# Reading the interface between a minibinder and a response regulator

The starting design is a 66-residue, three-helix minibinder that rests mainly its first two helices against its target, a response regulator.

Target sequence: MARILLIEDSPTEAAVMVQLLERNGHQVTTAANAEDGIASCKRDKPDLVLMDIILPGMNGFQATRALTRDADTSHIPVLIISTKGQETDRVWGMRQGARDYIVKPPRESELVARIDALLGR

Starting binder sequence: GKKFIEFSKELRKLFVEVIDEVPDLLNDEEIDELSDIIMRIYKNGTDEEFKEALRKFKKDIKRRHQ

In silico complex, binder last:
């Protein structure tokens, strides 16, 4: 139902997440690093970005800020996906403009509910 | 999803001081610097290393803008 961009550098984790999202009726595009993800976001204008914090080069905090500060992409909600679940990660990610945050591995029902909430529809 | 780690009282207070009490001082480069500090601790750090990095960052920021 929605077009989702997943920015995740692990092929194994990306595949798991893609399968989960597609089974819930979403169309998923992936990027293996922040720079490619930002370019894809500007080009394709997805309905939602799933952003892993740990990325090669530019990290997920920096990538989130890049998307939320750019007028071309600032309307697209970013959901941060965190491996460690530290309070700092959530607070700082939200300060970079993320709309929400979830800890890996997400429960399917929780991820779906958060996505639905972000899409507002 | 099971590795949520609570801050110590001291770390939480210090982090709030850095991000909420000095918000207008941070330019884009300094925001990226803080993001890198947080990422370094995410990968390799202890609470004490994080506190020290935050104290140093706060001191550096105040010095740069005074």
């Amino acid at each position: 139902m929605a077009r989702i961009l997943l920015i995740e550098d692990s092929p194994t984790e990306a595949a798991v997440m893609v399968q989960l999202l597609e089974r819930n009726g979403h169309q998923v595009t992936t990027a293996a690093n922040a720079e490619d993800g930002i370019a894809s976001c500007k080009r394709d204008k997805p309905d939602l970005v799933l952003m892993d914090i740990i990325l090669p080069g530019m990290n997920g905090f920096q990538a989130t800020r890049a998307l939320t500060r750019d007028a071309d992409t600032s309307h697209i909600p970013v959901l941060i996906i965190s491996t460690k679940g530290q309070e700092t990660d959530r607070v700082w990610g939200m300060r970079q403009g993320a709309r929400d945050y979830i800890v890996k591995p997400p429960r399917e029902s929780e991820l779906v509910a958060r996505i639905d909430a972000l899409l507002g529809r | 999803g099971k590795k949520f780690i609570e801050f110590s009282k001291e770390l939480r207070k210090l982090f709030v001081e850095v991000i909420d009490e000095v918000p207008d001082l941070l330019n884009d480069e300094e925001i990226d610097e803080l993001s890198d500090i947080i990422m370094r601790i995410y990968k390799n750090g202890t609470d004490e290393e994080f506190k020290e990095a935050l104290r140093k960052f706060k001191k550096d920021i105040k010095r740069r803008h005074q």

Binder helix 1 lies along the target helix bearing Glu87, Thr88, Trp92 and Arg95. Helix 2 also meets Trp92 and extends across target Phe61, Gln62 and Arg65, while the binder's opening loop runs beside target Gly85 and Gln86.

Nothing here is measured in a laboratory: the structures are predictions, and each outcome is computed from them. Every variant is made from the incumbent, the best design so far, and judged against it.

## The edges of the two contact helices

Binder Tyr42 lies against target Ile54, Thr83, Lys84 and Asp89 and hydrogen-bonds to the stretch from Ser82 to Lys84. What follows from changing tyrosine 42 to arginine?

Result: The substitution is computed to be favorable and is carried forward. Arg42 still touches Ile54, hydrogen-bonds to Thr83 and adds a salt bridge with Asp89. That charge pairing may outweigh the contacts lost at binder Phe4, Ile5 and Phe50.

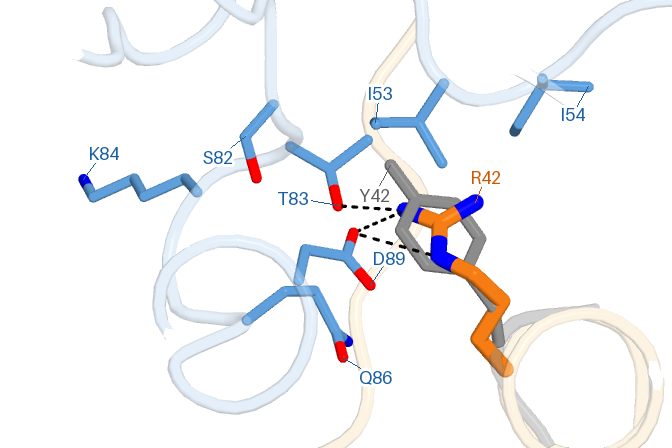
Tyrosine 42 to arginine, with the old side chain in gray, the new one in orange, and target residues including Ile54, Thr83 and Asp89 in blue. The close-ups each come from a single predicted structure, whose polar contacts are dashed; the text goes by what most predictions agree on, which may be fewer bonds.

In binder helix 1, Pro23 only grazes target Arg95. How does proline 23 to tyrosine fare?

Result: This variant is computed to be favorable and becomes the incumbent. Tyr23 rests on target Trp92 and Arg95 and hydrogen-bonds to the Arg95 backbone, while binder Ile19 loses its hydrogen bond to that residue. The ring probably covers surface that proline cannot reach.

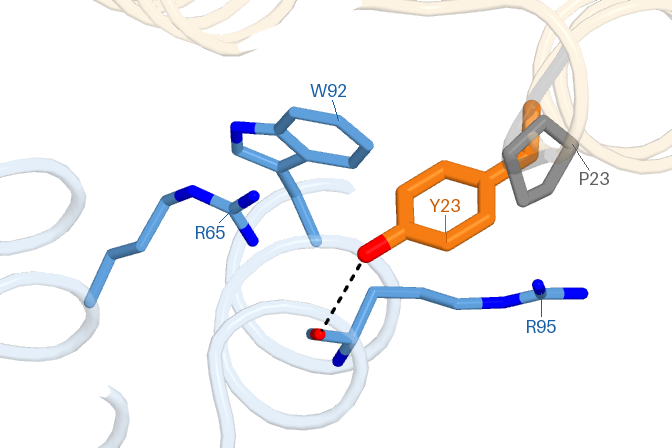
Proline 23 to tyrosine, with target Arg65, Trp92 and Arg95.

In the incumbent, Arg12 of helix 1 leans on target Glu87. What is the effect of arginine 12 to asparagine?

Result: The change is computed to be favorable and is kept. Asn12 touches the same glutamate, so the contacts leave the gain unexplained.

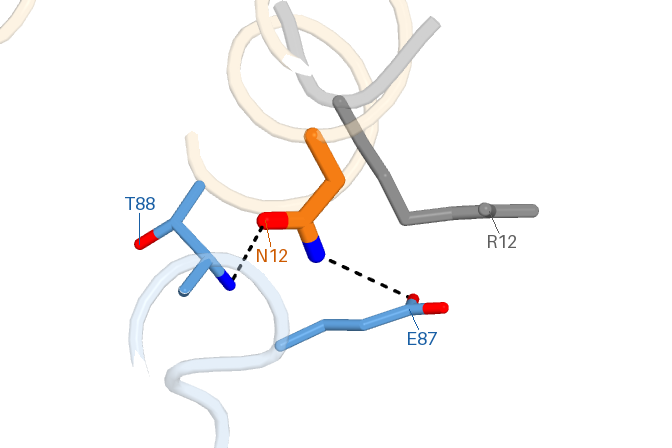
Arginine 12 to asparagine, beside target Glu87 and Thr88.

## Around target Trp92 and the neighboring loops

Leu34, in binder helix 2, sits against target Trp92. What happens on changing leucine 34 to lysine?

Result: It is computed to be strongly unfavorable, and the incumbent stands. Lys34 still reaches Trp92, and the binder's opening loop gains contacts. The likely cost is placing a charge where a nonpolar side chain meets the indole ring.

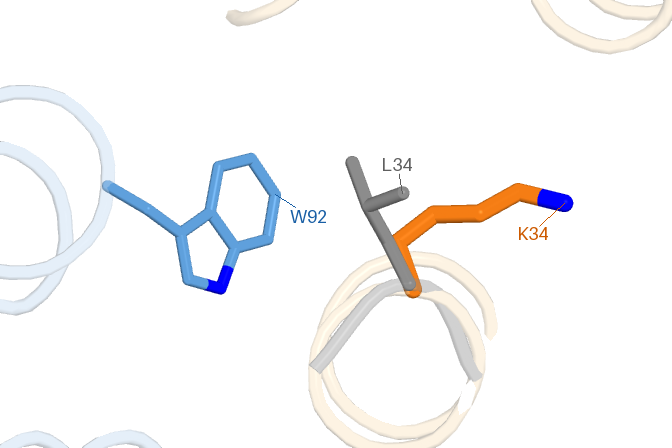
Leucine 34 to lysine, next to target Trp92.

Binder Asn12 touches target Glu87. How does asparagine 12 to histidine compare?

Result: Histidine is computed to be unfavorable and is set aside. It keeps the Glu87 contact, but binder Arg42 loses touch with target Gln86. The bulkier ring may fit this edge less well.

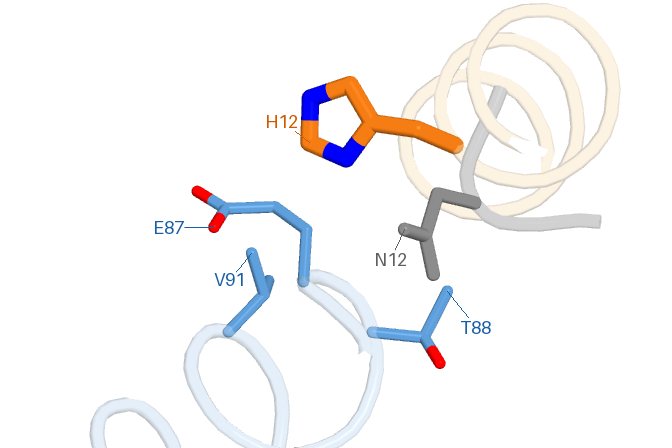
Asparagine 12 to histidine, with target Glu87, Thr88 and Val91.

Phe4, in the binder's opening loop, has no consistent partner in the incumbent. What comes of phenylalanine 4 to methionine?

Result: The variant is computed to be about neutral, so Phe4 stays. Met4 reaches target Ile54 and Thr83, but these contacts appear to add little.

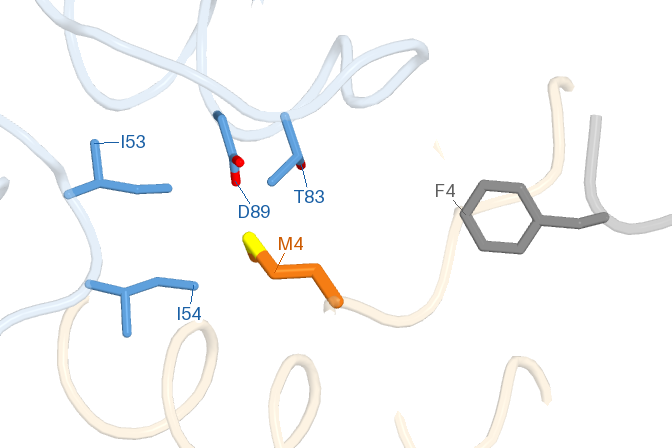
Phenylalanine 4 to methionine, with the old binder overlaid on the new pose near target Ile54 and Thr83.

Lys43, in binder helix 2, just brushes target Ile54 and Leu55. What does lysine 43 to isoleucine do?

Result: This substitution is computed to be unfavorable and is dropped. Ile43 makes only glancing contact with Ile54, a difference too small to explain the outcome clearly.

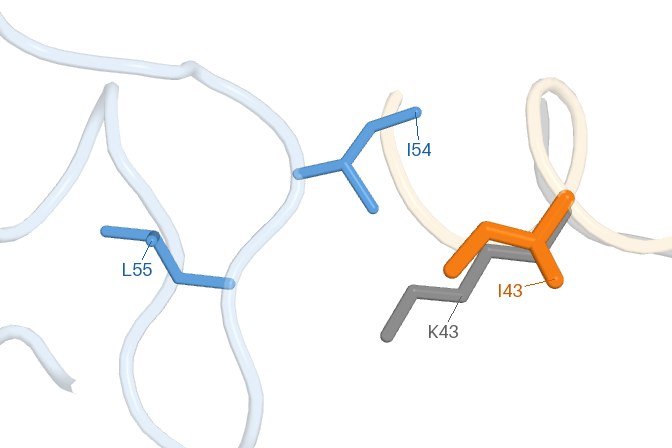
Lysine 43 to isoleucine, beside target Ile54 and Leu55.

Ile38, in binder helix 2, nestles against target Phe61 and Trp92. How does the design respond to isoleucine 38 to aspartate?

Result: The change is computed to be strongly unfavorable, and Ile38 remains. The variant cannot be placed reliably on the target, so its contacts are unknown. Burying a carboxylate against aromatic rings would probably strip it of water without compensation.

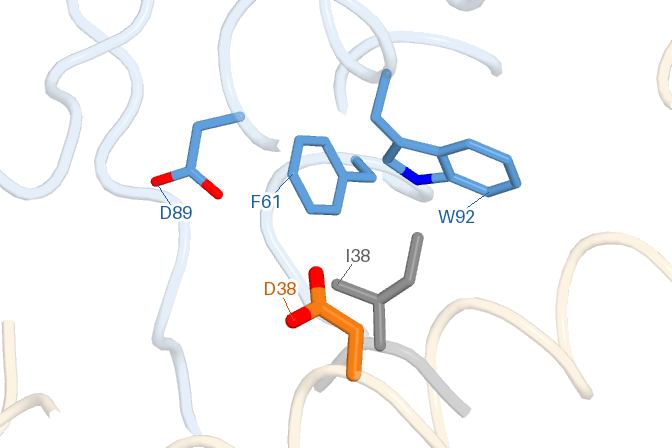
Isoleucine 38 to aspartate, with target Phe61, Asp89 and Trp92.

## Across the target's two contact helices

Binder Asn12 touches target Glu87, Tyr23 covers target Trp92 and Arg95, and Met39 lies among target Ile53, Ile54, Asn59 and Phe61. What if one variant combines asparagine 12 to threonine, tyrosine 23 to leucine and methionine 39 to tyrosine?

Result: Together they are computed to be strongly unfavorable, and none is kept. Thr12 and Leu23 retain their neighbors, though the hydrogen bond to the Arg95 backbone goes. Tyr39 loses Ile53 and Phe61, and binder Asp32 and Ser35 lose contacts with target Gln62. A rigid ring at position 39 may displace helix 2, but no single substitution can be blamed.

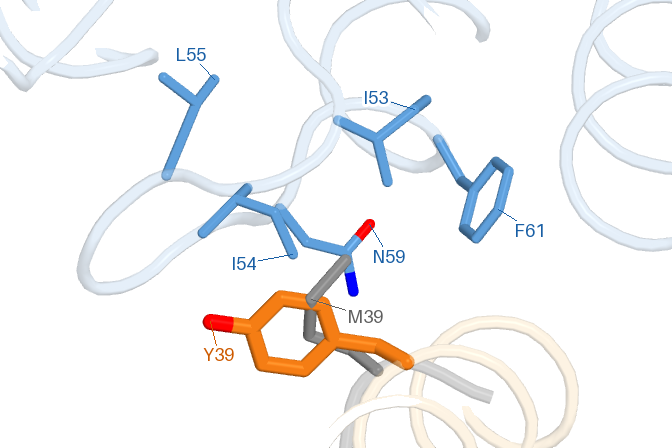
Methionine 39 to tyrosine, among target Ile53, Ile54, Asn59 and Phe61.

Binder Tyr23 rests on target Trp92 and Arg95 and bonds to the latter's backbone. How does tyrosine 23 to glutamine fare?

Result: Glutamine is computed to be unfavorable, leaving the incumbent unchanged. It touches and hydrogen-bonds to Arg95 but misses Trp92, and binder Asp32 loses its bond to target Gln62. Covering the tryptophan seems to matter more here than offering a polar group.

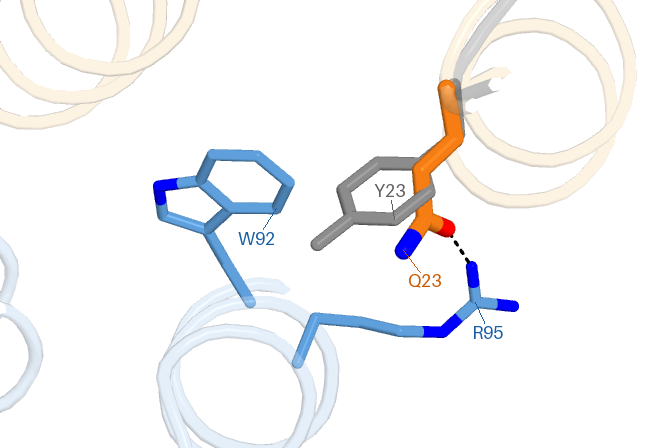
Tyrosine 23 to glutamine, with target Trp92 and Arg95.

Asp32, in binder helix 2, hydrogen-bonds through its backbone to target Gln62. What is the effect of aspartate 32 to valine?

Result: The variant is computed to be strongly unfavorable and is discarded. Val32 scarcely reaches Gln62, and binder Ser35 no longer rests on it. Valine's branched side chain may disturb the helix or its seating, which could break even a backbone contact.

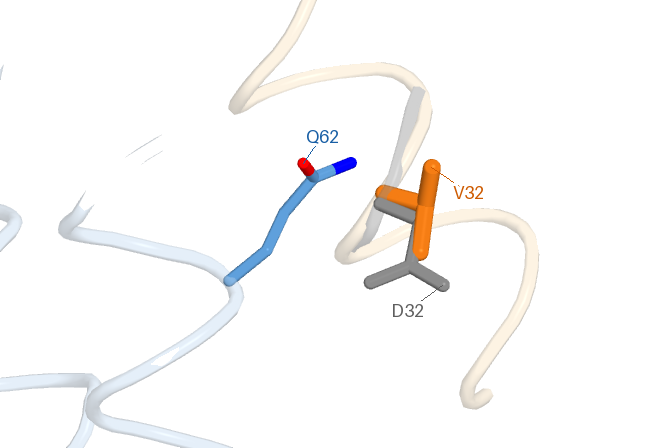
Aspartate 32 to valine, beside target Gln62.

In binder helix 1, Leu11 grazes target Thr88, Asn12 touches target Glu87, and Tyr23 covers target Trp92 and Arg95. What follows from combining leucine 11 to alanine, asparagine 12 to glutamine and tyrosine 23 to phenylalanine?

Result: The combination is computed to be favorable, and all three enter the incumbent. Ala11 has no lasting contact, while Gln12 hydrogen-bonds to the backbone of target Gly85, Glu87 and Thr88. Phe23 keeps tyrosine's packing without its hydrogen bond. The opening loop gains contacts with target Ile54 and Gln86, although binder Asp32 loses its bond to Gln62. A smaller residue 11 may let this region settle closer, but the credit cannot be divided.

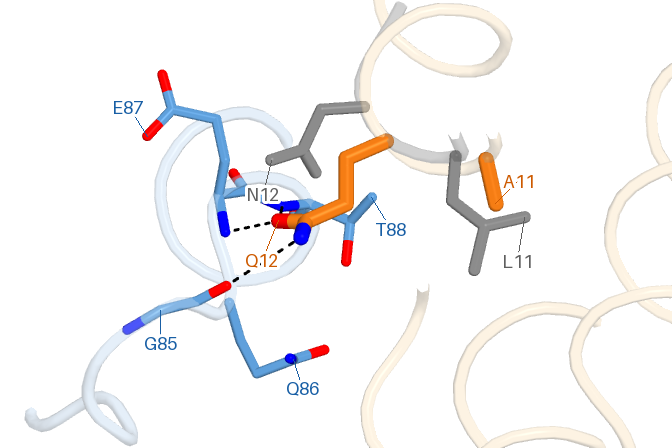
Asparagine 12 to glutamine and leucine 11 to alanine, with target Gly85, Gln86, Glu87 and Thr88.

## The loop contacts and the face of helix 2

Binder Phe7 lies on target Thr88, and its backbone hydrogen-bonds to target Gln86. How does phenylalanine 7 to leucine compare?

Result: Leucine is computed to be unfavorable, so Phe7 stays. Those contacts persist and binder Ile19 gains one with target Arg95, but binder Glu6 leaves Gln86. The larger ring may help position the loop.

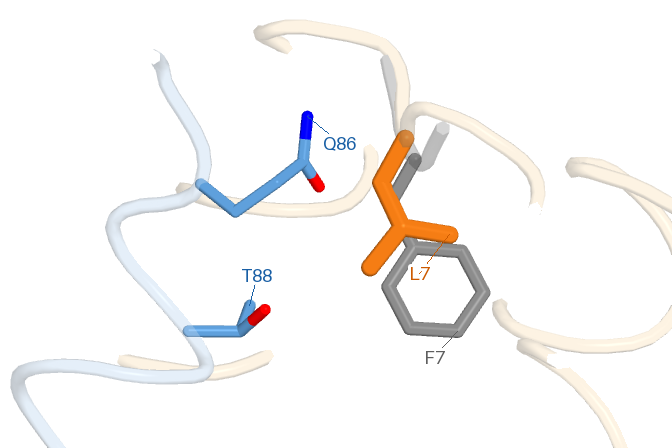
Phenylalanine 7 to leucine, near target Gln86 and Thr88.

Binder Leu34 meets target Trp92. What happens with leucine 34 to phenylalanine?

Result: This change is computed to be unfavorable and is not adopted. Phe34 still meets Trp92, and binder Arg42 gains a hydrogen bond to target Thr83. The contacts show no clear cause, though leucine's shape may simply fit better.

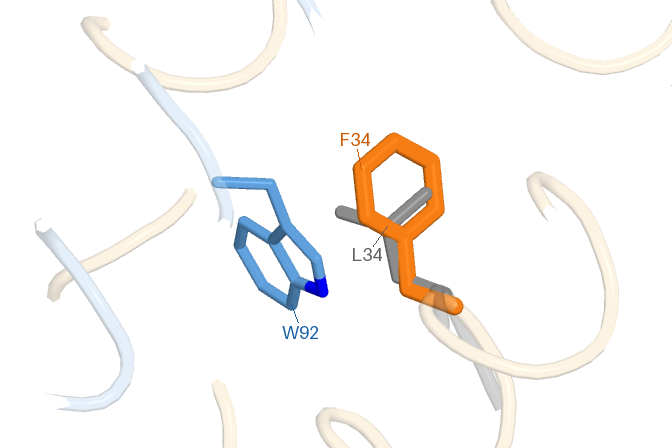
Leucine 34 to phenylalanine, next to target Trp92.

Binder Lys43 now hydrogen-bonds to the backbone of target Leu55. What does lysine 43 to leucine do?

Result: It is computed to be about neutral, and Lys43 is retained. Leu43 loses the bond and only skims target Ile54, while binder Phe4 picks up target Thr83. The bond appears dispensable. Leucine may suit the helix better than isoleucine, though the two are tested in different incumbents.

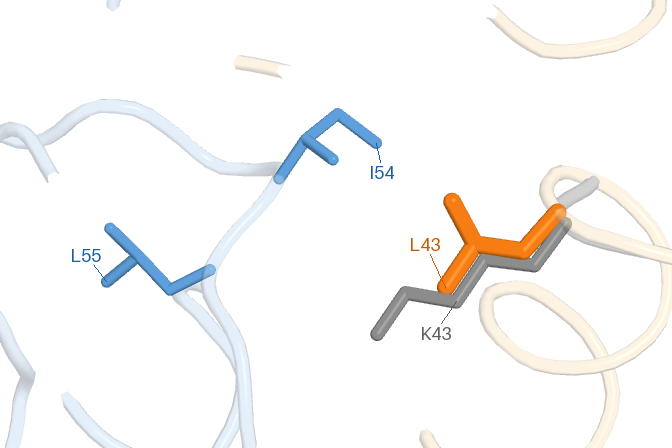
Lysine 43 to leucine, beside target Ile54 and Leu55.

Binder Gln12 lies along target Gln86 to Thr88 and bonds to the backbone of Gly85, Glu87 and Thr88. What comes of glutamine 12 to asparagine?

Result: The substitution is computed to be favorable and is carried forward. Asn12 keeps the backbone bonds and adds a hydrogen bond to the Thr88 side chain. Binder Ile38 now reaches Thr88, and Arg42 bonds to target Gln86, suggesting that the shorter amide draws the surfaces together.

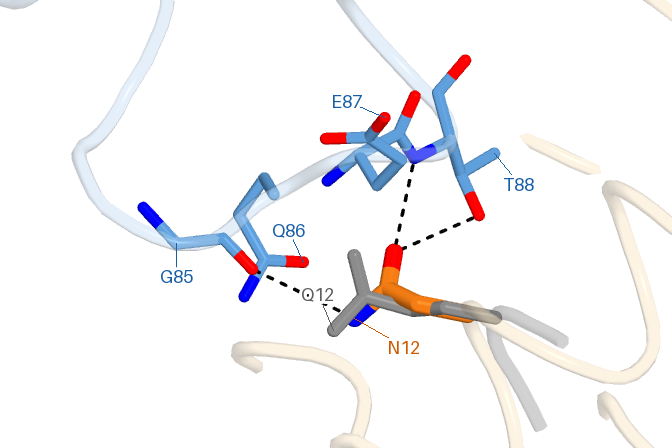
Glutamine 12 to asparagine, with target Gly85, Gln86, Glu87 and Thr88.

Binder Ile38 contacts target Phe61, Thr88 and Trp92. How does isoleucine 38 to asparagine fare?

Result: Asparagine is computed to be strongly unfavorable, and the incumbent holds. No trustworthy arrangement of the complex emerges. Since a neutral amide fails as aspartate does, the problem is probably lost hydrophobic packing rather than charge alone.

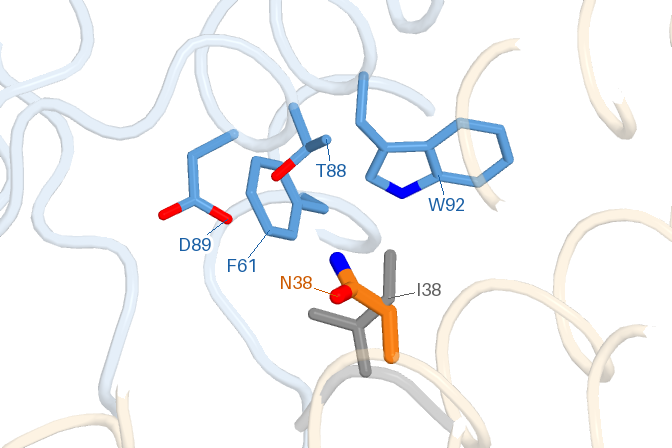
Isoleucine 38 to asparagine, with target Phe61, Thr88 and Trp92.

Ile31, in binder helix 2, rests against target Arg65 and Trp92. What is the effect of isoleucine 31 to tyrosine?

Result: The variant is computed to be unfavorable, so Ile31 remains. Tyr31 keeps those partners and also reaches target Gln96. The contacts do not account for the decline, though the ring may crowd the site.

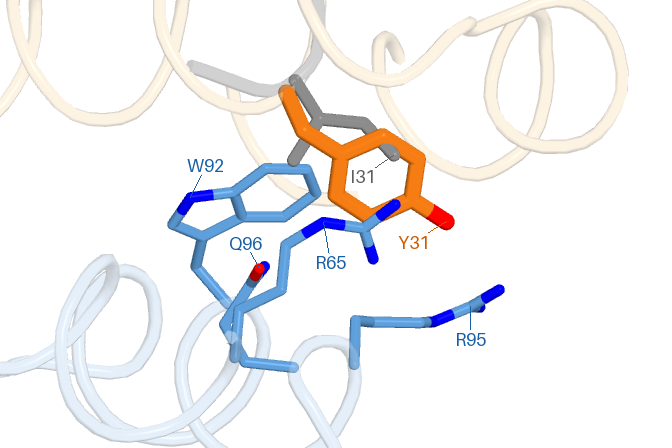
Isoleucine 31 to tyrosine, among target Arg65, Trp92 and Gln96.

Binder Ser35 sits against target Phe61 and Gln62 and hydrogen-bonds to target Trp92. What follows from serine 35 to isoleucine?

Result: The change is computed to be strongly unfavorable and is rejected. The binder's placement becomes uncertain. Isoleucine removes the hydroxyl and adds bulk, and either could spoil what appears to be a tight fit.

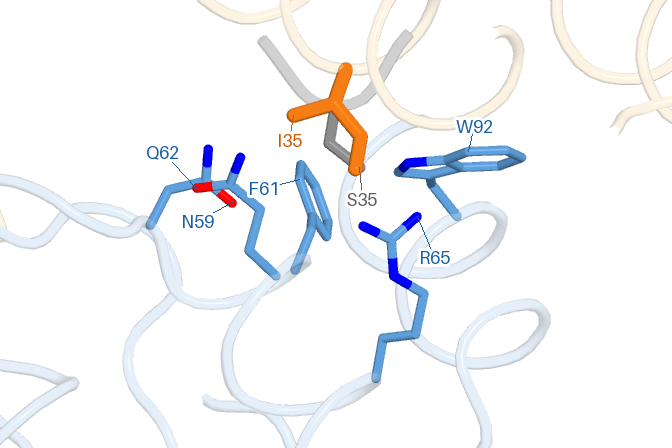
Serine 35 to isoleucine, with target Phe61, Gln62 and Trp92.

## The interface as a whole

The best design overall is the incumbent produced by glutamine 12 to asparagine. It is computed to be far more favorable than the start, and its interface is predicted with confidence. Its net substitutions are leucine 11 to alanine, arginine 12 to asparagine, proline 23 to phenylalanine and tyrosine 42 to arginine.

Final binder sequence: GKKFIEFSKEANKLFVEVIDEVFDLLNDEEIDELSDIIMRIRKNGTDEEFKEALRKFKKDIKRRHQ

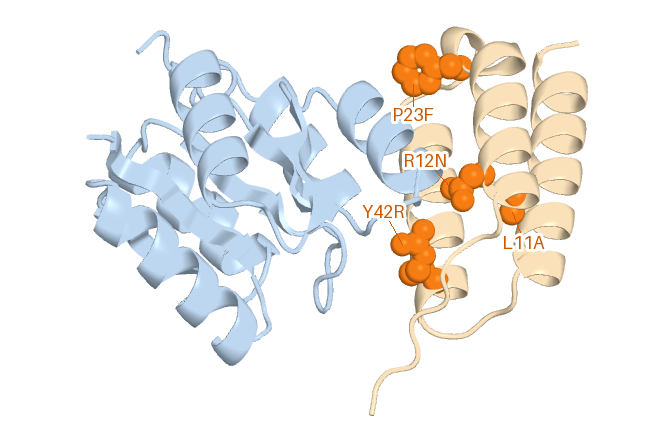
The whole final complex, with the target in pale blue, the binder in pale orange, and side chains that differ from the start as orange spheres.

The predictions favor a binder that surrounds target Trp92 and Phe61 with well-fitted nonpolar side chains: isoleucine at 31 and 38, leucine at 34, and an aromatic ring at 23 that also covers target Arg95. Within that patch they favor a small, hydrogen-bonding serine at 35. Binder Phe15, Ile19 and Met39 complete the modelled packing, though none is tested alone.

Around this core, they favor asparagine at 12 against the target backbone near Gly85 to Thr88, arginine at 42 opposite target Asp89, phenylalanine at 7 and aspartate at 32. Methionine at 4 and leucine at 43 are tolerated. They weigh most heavily against polar or charged residues at 38, lysine at 34, valine at 32 and isoleucine at 35, and they also disfavor aromatic rings at 31 and 34, histidine at 12 and isoleucine at 43.